The target was a DUF2969 domain-containing protein from Carnobacteriaceae.

Target sequence: MGKRNKQIEVEINETKKNTADYTELELVVRKKVIGKIMQKADGPISVEFKTGKKRTARSIDEGIQLIIEDYNLHDE

Starting nanobody, numbered sequentially along the chain: EVQLVESGGGLVQPGRSLTLSCAASGFLFFIIYQGWYRQAPGKQRELVAAIFSQFEISADSVKGRFTISRDNAKNSIYLQMNSLRPEDTALYYCAARFFAAFFSYWGQGTQVTVSS

Predicted starting complex, target first:
């Protein structure tokens, strides 16, 4: 066992609201939703934080980063 | 400049395993996010697994079967894919986002085909 930092598992799941032209993903840590990523068709990507605050993201990976940064700052 | 090179794809039978590798080179900044995406024919590209800081992200559809790991000394991440199923057939892409970067960088992909 080399150098190891404890990793926090994050699941990313499609919600039941998904349809043919609407994508909604939840990020989940320890069975709690910590944020959502939403996109209608090929439109802008929207991020909703646990607080309900929203902003846009340029890509799914940016959306993930924003949600995790928000979680890391507020869930101590 | 920045390059992400995937390897390890191939044709395998259901139930078998593959290890994908992604080596990153040509960068001047820390990689803050690196992960695997996949795109099957006729489907949207989806996140499979990623590492961001102390966080390991994975899609529910691969949880328990796929494991992502990172070797910082080699600037590489790996995807260990166990218990492969036909629905895992896809072109697998490595992606990375650097500190303060405007865009994520992508490799050209490696094909994984799971067929009996």
């Amino acid at each position: 066992m080399g150098k190891r930092n404890k990793q926090i598992e994050v699941e990313i799941n499609e919600t039941k609201k998904n349809t043919a032209d609407y994508t909604e993903l939840e990020l989940v840590v320890r069975k709690k939703v910590i944020g959502k990523i939403m996109q209608k068709a090929d439109g802008p990507i929207s991020v909703e934080f646990k607080t309900g605050k929203k902003r846009t993201a340029r890509s799914i990976d940016e959306g993930i980063q924003l949600i995790i940064e928000d979680y890391n700052l507020h869930d101590e | 400049e920045v390059q992400l090179v995937e390897s390890g794809g191939g044709l395998v039978q259901p139930g078998r395993s593959l290890t994908l590798s992604c080596a990153a080179s040509g960068f001047l900044f820390f990689i803050i996010y690196q992960g695997w995406y996949r795109q099957a024919p006729g489907k949207q590209r989806e996140l499979v697994a990623a590492i961001f800081s102390q966080f390991e992200i994975s899609a529910d559809s691969v949880k328990g079967r796929f494991t992502i790991s990172r070797d910082n000394a080699k600037n590489s991440i790996y995807l260990q894919m166990n218990s492969l199923r036909p629905e895992d057939t896809a072109l697998y892409y490595c992606a990375a986002r650097f500190f303060a970067a405007f865009f994520s960088y992508w490799g050209q992909g490696t094909q994984v085909t799971v067929s009996s």

All structures and binding outcomes described here were predicted by computation, and none was measured.

Predicted binding of the target deteriorated sharply after the edit F52S. In the starting nanobody, which served as the parent sequence, Phe52 of CDR2 lay against Gln65, Ile68 and Glu69 on a target helix. The mutant could not be placed on the target with confidence. Serine was probably too short to cover the isoleucine and the aliphatic stems of its polar neighbours.

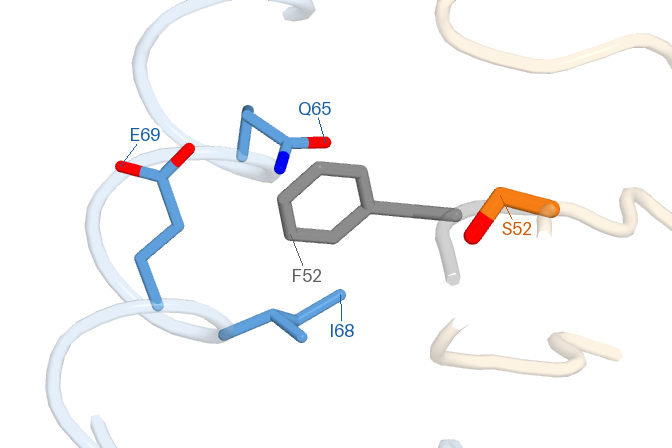
F52S is shown beside target Gln65, Ile68 and Glu69, with the old side chain gray, the new one orange and the target residues blue. In every panel, a dashed line is a polar contact in that particular model; the text counts only contacts that most of the models share.

With F55L in place, the binder was predicted to fall far short of the parent sequence. Phe55 of CDR2 had bridged two parts of the target, touching Ile8 and Val10 on a strand and Ile68, Tyr71 and Asn72 on the helix. No reliable pose emerged with leucine, which suggested that this site needed the breadth of a ring as well as hydrophobicity.

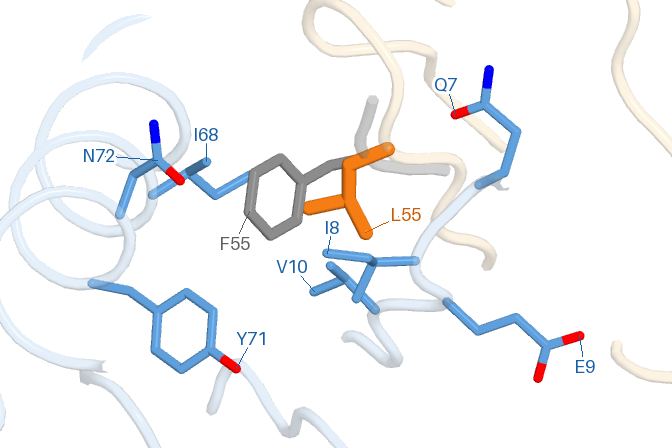
F55L is overlaid on the parent pose, among target Ile8, Val10, Ile68, Tyr71 and Asn72.

Computationally, the mutant carrying F52N and E56F bound much less favorably than the parent sequence. Its pose was uncertain. One edit replaced the ring on the target helix with a short amide, while the other altered a CDR2 residue whose backbone had hydrogen-bonded to target Ile8 and Val10. The result resembled that of F52S, although the two edits were not separated.

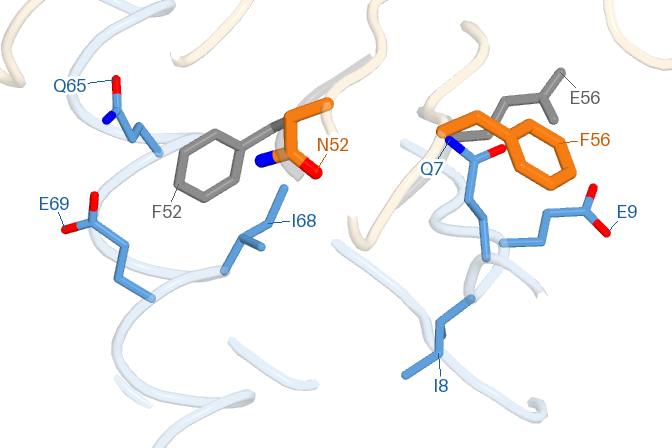
F52N and E56F are shown with target Gln7, Ile8, Glu9, Gln65, Ile68 and Glu69.

After Y33S, modelled binding worsened greatly. Tyr33 of CDR1 had rested on Asp61 and Ile64 of the target helix, and the mutant yielded no trustworthy complex. Serine kept a hydroxyl group but presumably lacked the bulk to reach that surface.

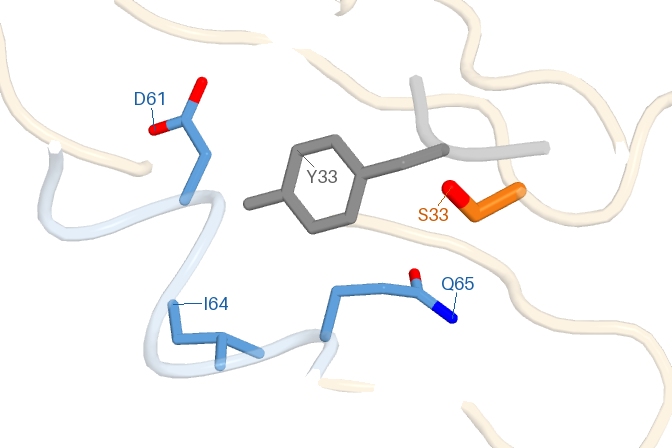
Y33S appears next to target Asp61, Ile64 and Gln65.

With I57T and S58T together, the binder was expected to underperform the parent sequence by a wide margin. In CDR2, Ile57 had sat among target Val10, Ile12, Ile64 and Ile68, while Ser58 paired its backbone with Val10 and Ile12. The mutant had no dependable pose. A hydroxyl group in that nonpolar cluster was a plausible cost, but either edit could have contributed.

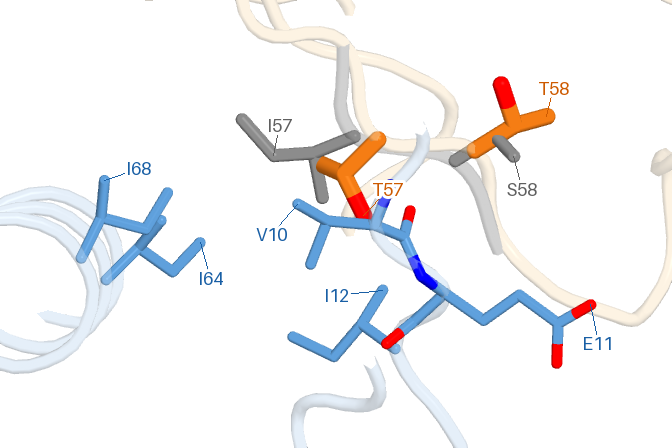
I57T and S58T are overlaid on the parent pose, near target Val10, Glu11, Ile12, Ile64 and Ile68.

In the calculations, the I57Y mutant compared very unfavorably with the parent sequence. No convincing arrangement on the target was found. The space that binder Ile57 had filled between strand and helix seemed to suit a compact aliphatic group better than a long ring with a polar tip.

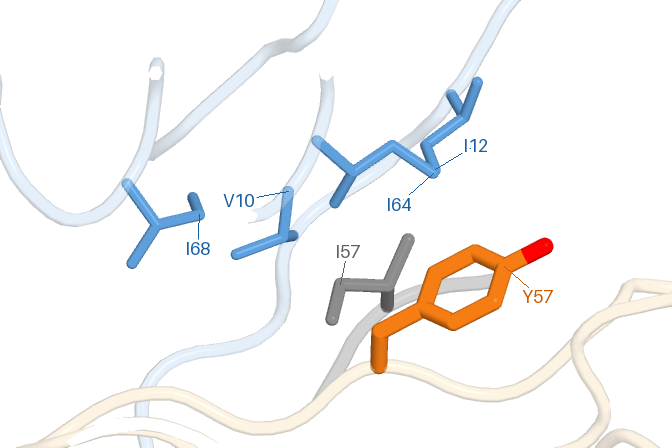
I57Y is shown among target Val10, Ile12, Ile64 and Ile68.

Predicted binding after E56F, A59T and F102I improved. Binder Phe56 retained the backbone hydrogen bonds to target Ile8 and Val10 and added packing against Gln7. Thr59 of CDR2, like the alanine before it, only grazed target Ile12. Ile102 of CDR3 gave up most of the contact with target Arg58, and framework Leu47 lost its packing on target Ile12. The new contact at position 56, along with the removal of a negative charge near an acidic strand, offered a possible explanation, though no edit was isolated. All three were carried forward in the parent sequence.

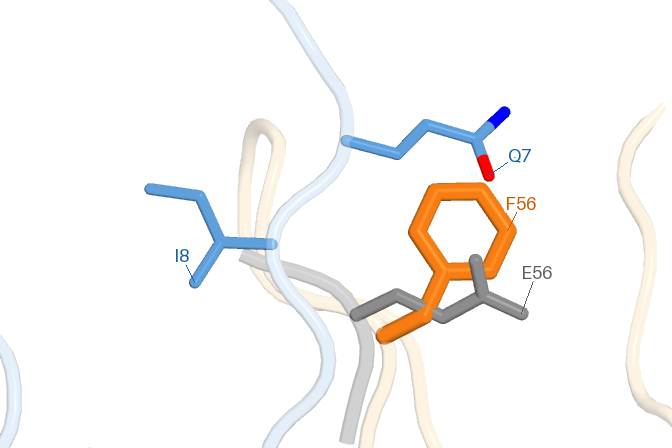
E56F is shown beside target Gln7 and Ile8.

With F55L, I57Y and S58L in place, the modelled binder fell far behind the new parent sequence. It could not be positioned reliably. Binder Phe55 and Ile57 had both packed between the target's strand and helix, and their replacements had each been damaging alone. Any further effect of leucine at the strand-pairing position 58 was therefore hidden.

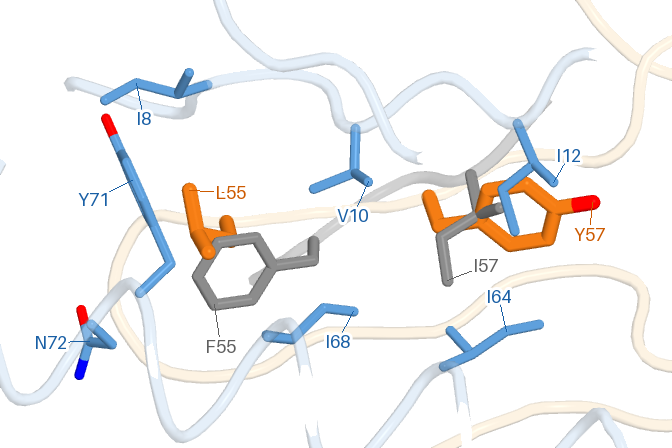
F55L and I57Y appear with target Ile8, Val10, Ile12, Ile64, Ile68, Tyr71 and Asn72.

Computationally, the mutant carrying Y33H, F56S and S58R bound far less well than the parent sequence. Its placement was unresolved. The edits shrank the side chains that had covered target Asp61 and Gln7, and put a long cation where the binder's backbone met target Val10 and Ile12. The loss could not be assigned to any one of them.

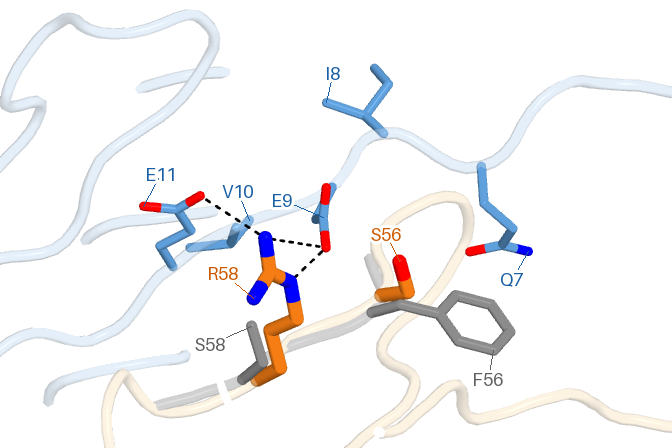
F56S and S58R are shown along target residues Gln7 to Glu11.

After I32P and R97Y, computed binding strengthened. Arg97 of CDR3 had packed against target Glu62 and hydrogen-bonded to Gln65, whereas Tyr97 both packed against and hydrogen-bonded to Asp61. Framework Tyr37 engaged the same aspartate in both ways, as binder Tyr33 and Ser104 released it. In CDR1, Ile32 had only brushed target Gln65, and proline made no lasting contact. The gain may have come from the reorganization around Asp61, from a stiffer CDR1, or from both. The two edits entered the parent sequence.

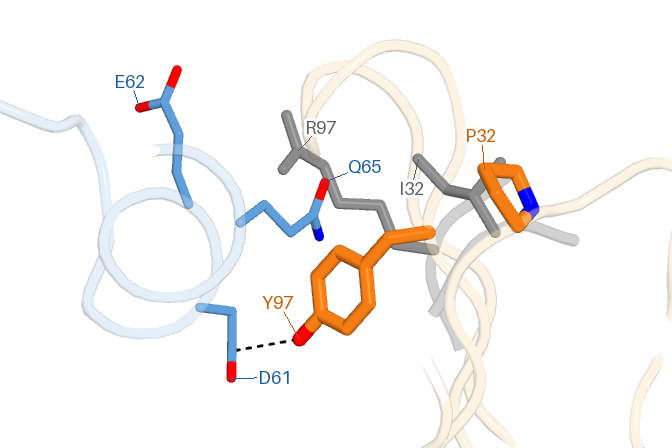
I32P and R97Y are shown with target Asp61, Glu62 and Gln65.

With Y33S in this background, the binder was predicted to perform far worse than the parent sequence. Binder Tyr33 now leaned on target Gln65, and its truncation again left no credible pose. The large side chain apparently mattered whichever helix residue it touched.

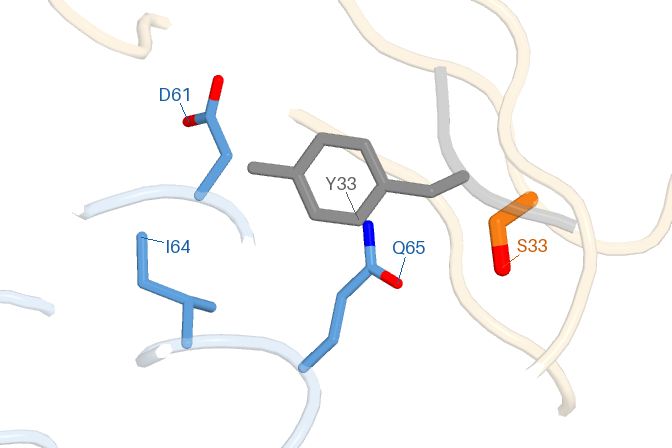
Y33S is shown near target Asp61, Ile64 and Gln65.

In the calculations, the Q54K mutant bound comparably to the parent sequence. Lysine at this CDR2 position preserved the backbone pairing and packing with target Ile8 and added a hydrogen bond to Asn72. Such a bond may gain little when it merely replaces bonds to water. The edit was not retained.

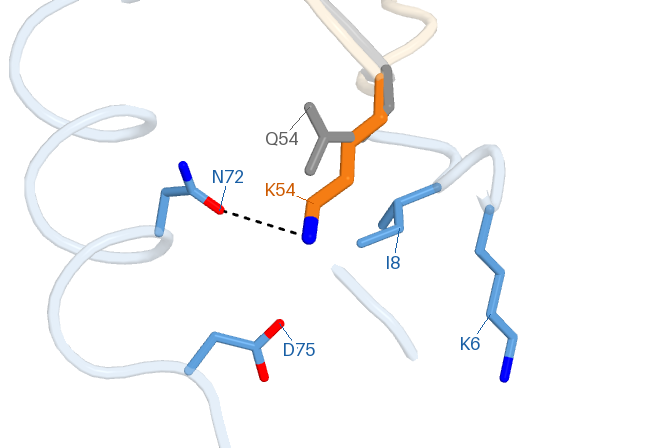
Q54K appears beside target Lys6, Ile8, Asn72 and Asp75.

Modelled binding after F55T, F56M and S58D deteriorated severely. No well-defined complex remained. The binder had lost both the ring that bridged the target's strand and helix and the ring on target Gln7, and had gained a carboxylate near a strand bearing Glu9 and Glu11. Given F55L, the loss of Phe55 was a likely contributor.

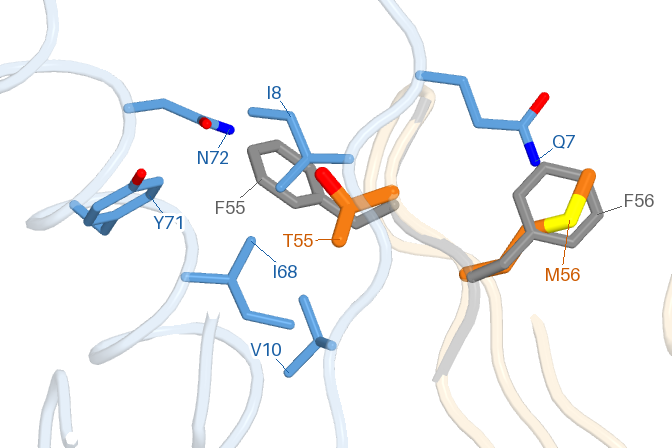
F55T and F56M are shown with target Gln7, Ile8, Val10, Ile68, Tyr71 and Asn72.

With I57Y as the only edit, the binder was expected to underperform the current parent sequence. This time a pose was obtained, in which Tyr57 kept the contacts with target Val10, Ile12 and Ile68 and also reached Ile64. Neighbouring contacts shifted, with some gains, but binder Ser58 lost its backbone hydrogen bonds to target Val10 and Ile12. The larger ring seemed to fit only by prying the paired strands apart.

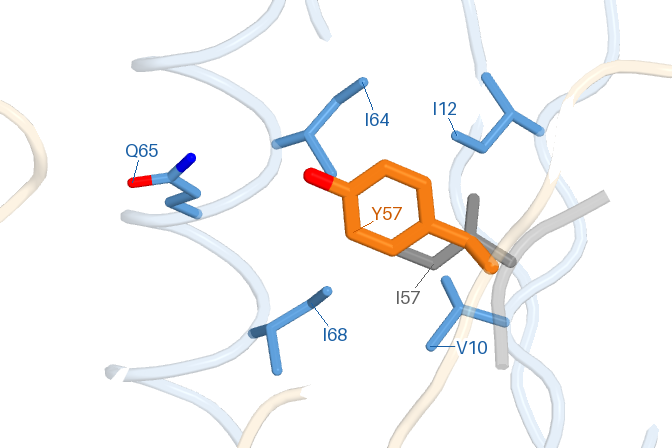
I57Y is shown among target Val10, Ile12, Ile64, Gln65 and Ile68.

Computationally, the F52K mutant bound about as well as the parent sequence. Lysine covered target Gln65, Ile68 and Glu69 as the ring had, and added a hydrogen bond to Gln65 and a salt bridge to Glu69. Binder Tyr33 also regained contact with target Asp61. A long methylene chain ending in a complementary charge could apparently stand in for the ring, where serine could not. The parent sequence kept Phe52.

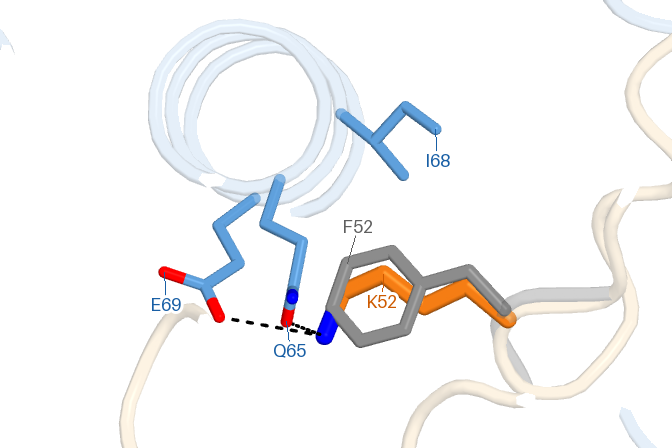
F52K appears against target Gln65, Ile68 and Glu69.

After Y97L, predicted binding improved. Leucine in CDR3 still packed against target Asp61 but could not make the tyrosine's hydrogen bond, which was evidently dispensable, perhaps because binder Tyr37 supplied another. The contacts did not explain the gain itself. Leu97 was carried forward.

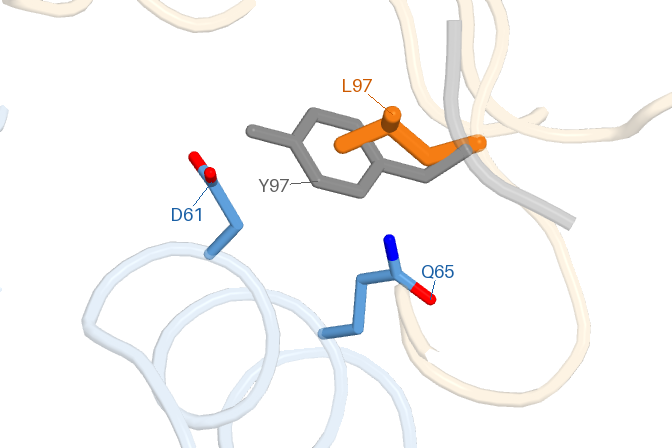
Y97L is shown beside target Asp61 and Gln65.

With Q34M in place, the binder was predicted to outbind the parent sequence. Neither residue at this CDR1 position made persistent contact with the target. Elsewhere, the backbone of Ala100 in CDR3 gained a hydrogen bond to target Gln65, and binder Ile57 lost contact with target Val10. The benefit was presumably indirect, perhaps arising from packing within the nanobody that adjusted its loops. Met34 joined the parent sequence.

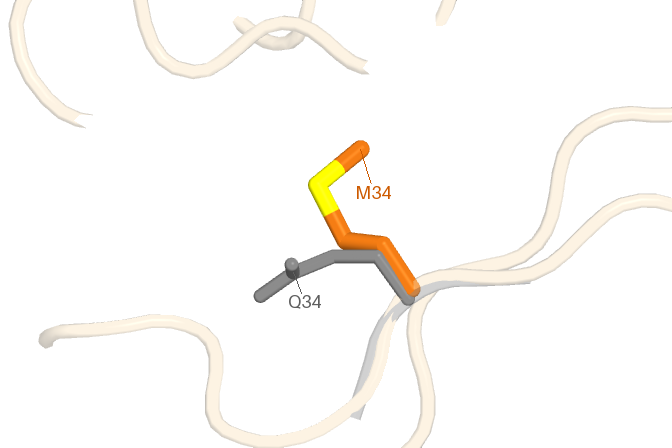
Q34M is shown with no target residue near enough to be drawn.

In the calculations, the F52E mutant bound much more poorly than the parent sequence. Glutamate hydrogen-bonded to target Gln65 but lost the ring's packing on Gln65, Ile68 and Glu69. Binder Ala100 also lost its bond to Gln65, while Ser58 gained one to target Glu9. The contrast with lysine suggested that repulsion from Glu69 kept an acidic side chain from lying along the helix.

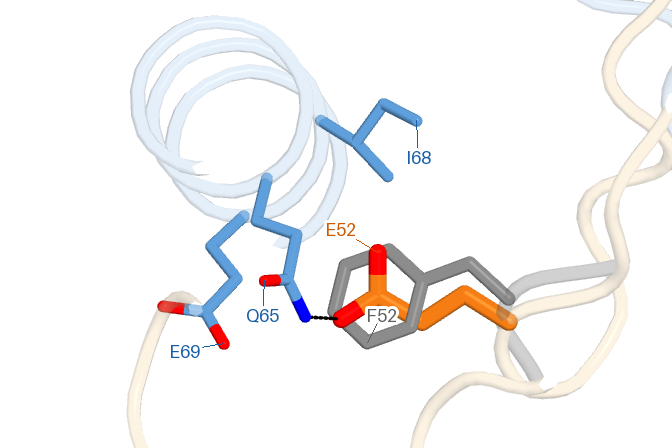
F52E is shown with target Gln65, Ile68 and Glu69.

Computed binding after I102D remained comparable to that of the parent sequence. Binder Ile102 had scarcely reached target Arg58, whereas aspartate formed a salt bridge with it. Within CDR3, Phe99 took over from Ala101 on target Asp61 and Glu62, and the backbone bond to target Gln65 passed from Ala100 to Leu97. The cost of desolvating the charges may have offset the new ion pair. The edit was not adopted.

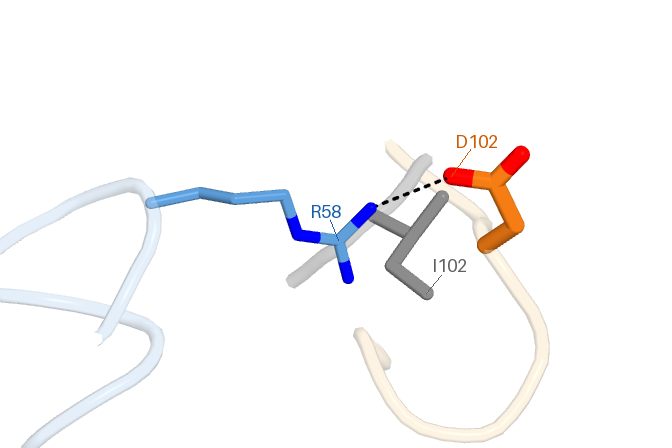
I102D appears next to target Arg58.

The best design was thus the one obtained with Q34M. It differed from the starting nanobody by I32P, Q34M, E56F, A59T, R97L and F102I, and was predicted to bind far better, with a confidently modelled interface.

Final sequence: EVQLVESGGGLVQPGRSLTLSCAASGFLFFIPYMGWYRQAPGKQRELVAAIFSQFFISTDSVKGRFTISRDNAKNSIYLQMNSLRPEDTALYYCAALFFAAIFSYWGQGTQVTVSS

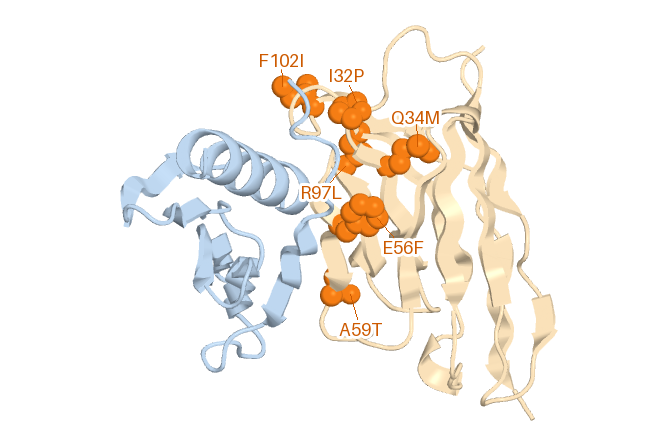
The whole final complex is shown with the target pale blue, the binder pale orange and the side chains that differ from the start as orange spheres.

Against this target, the predictions favored a binder that paired its backbone with the strand and packed side chains against the adjacent helix. Binder residues 54, 56, 58 and 60 supplied the pairing with target Ile8, Val10 and Ile12, and framework Lys63 formed a salt bridge with target Glu11. Between strand and helix, the preferred binder residues were an aromatic Phe55 and a compact, nonpolar Ile57. Position 54 accepted glutamine or lysine, and phenylalanine at 56 belonged to a favorable combination. Ser58 was only ever replaced alongside other edits, so its own requirements remained unknown.

Along the helix, the predictions favored a large ring at binder position 33 and, at 52, a side chain able to cover target Ile68 without repelling Glu69, either phenylalanine or lysine. Target Asp61 was best met by binder Leu97, with Tyr37 providing a hydrogen bond and Ala101 further packing, and methionine was preferred to glutamine at the noncontacting position 34. The changes to avoid were serine at 33 or 52, an acid at 52, loss of the ring at 55, and added bulk at 57 that disturbed the strand pairing. Extra hydrogen bonds or salt bridges from positions 52, 54 and 102 brought no clear predicted advantage.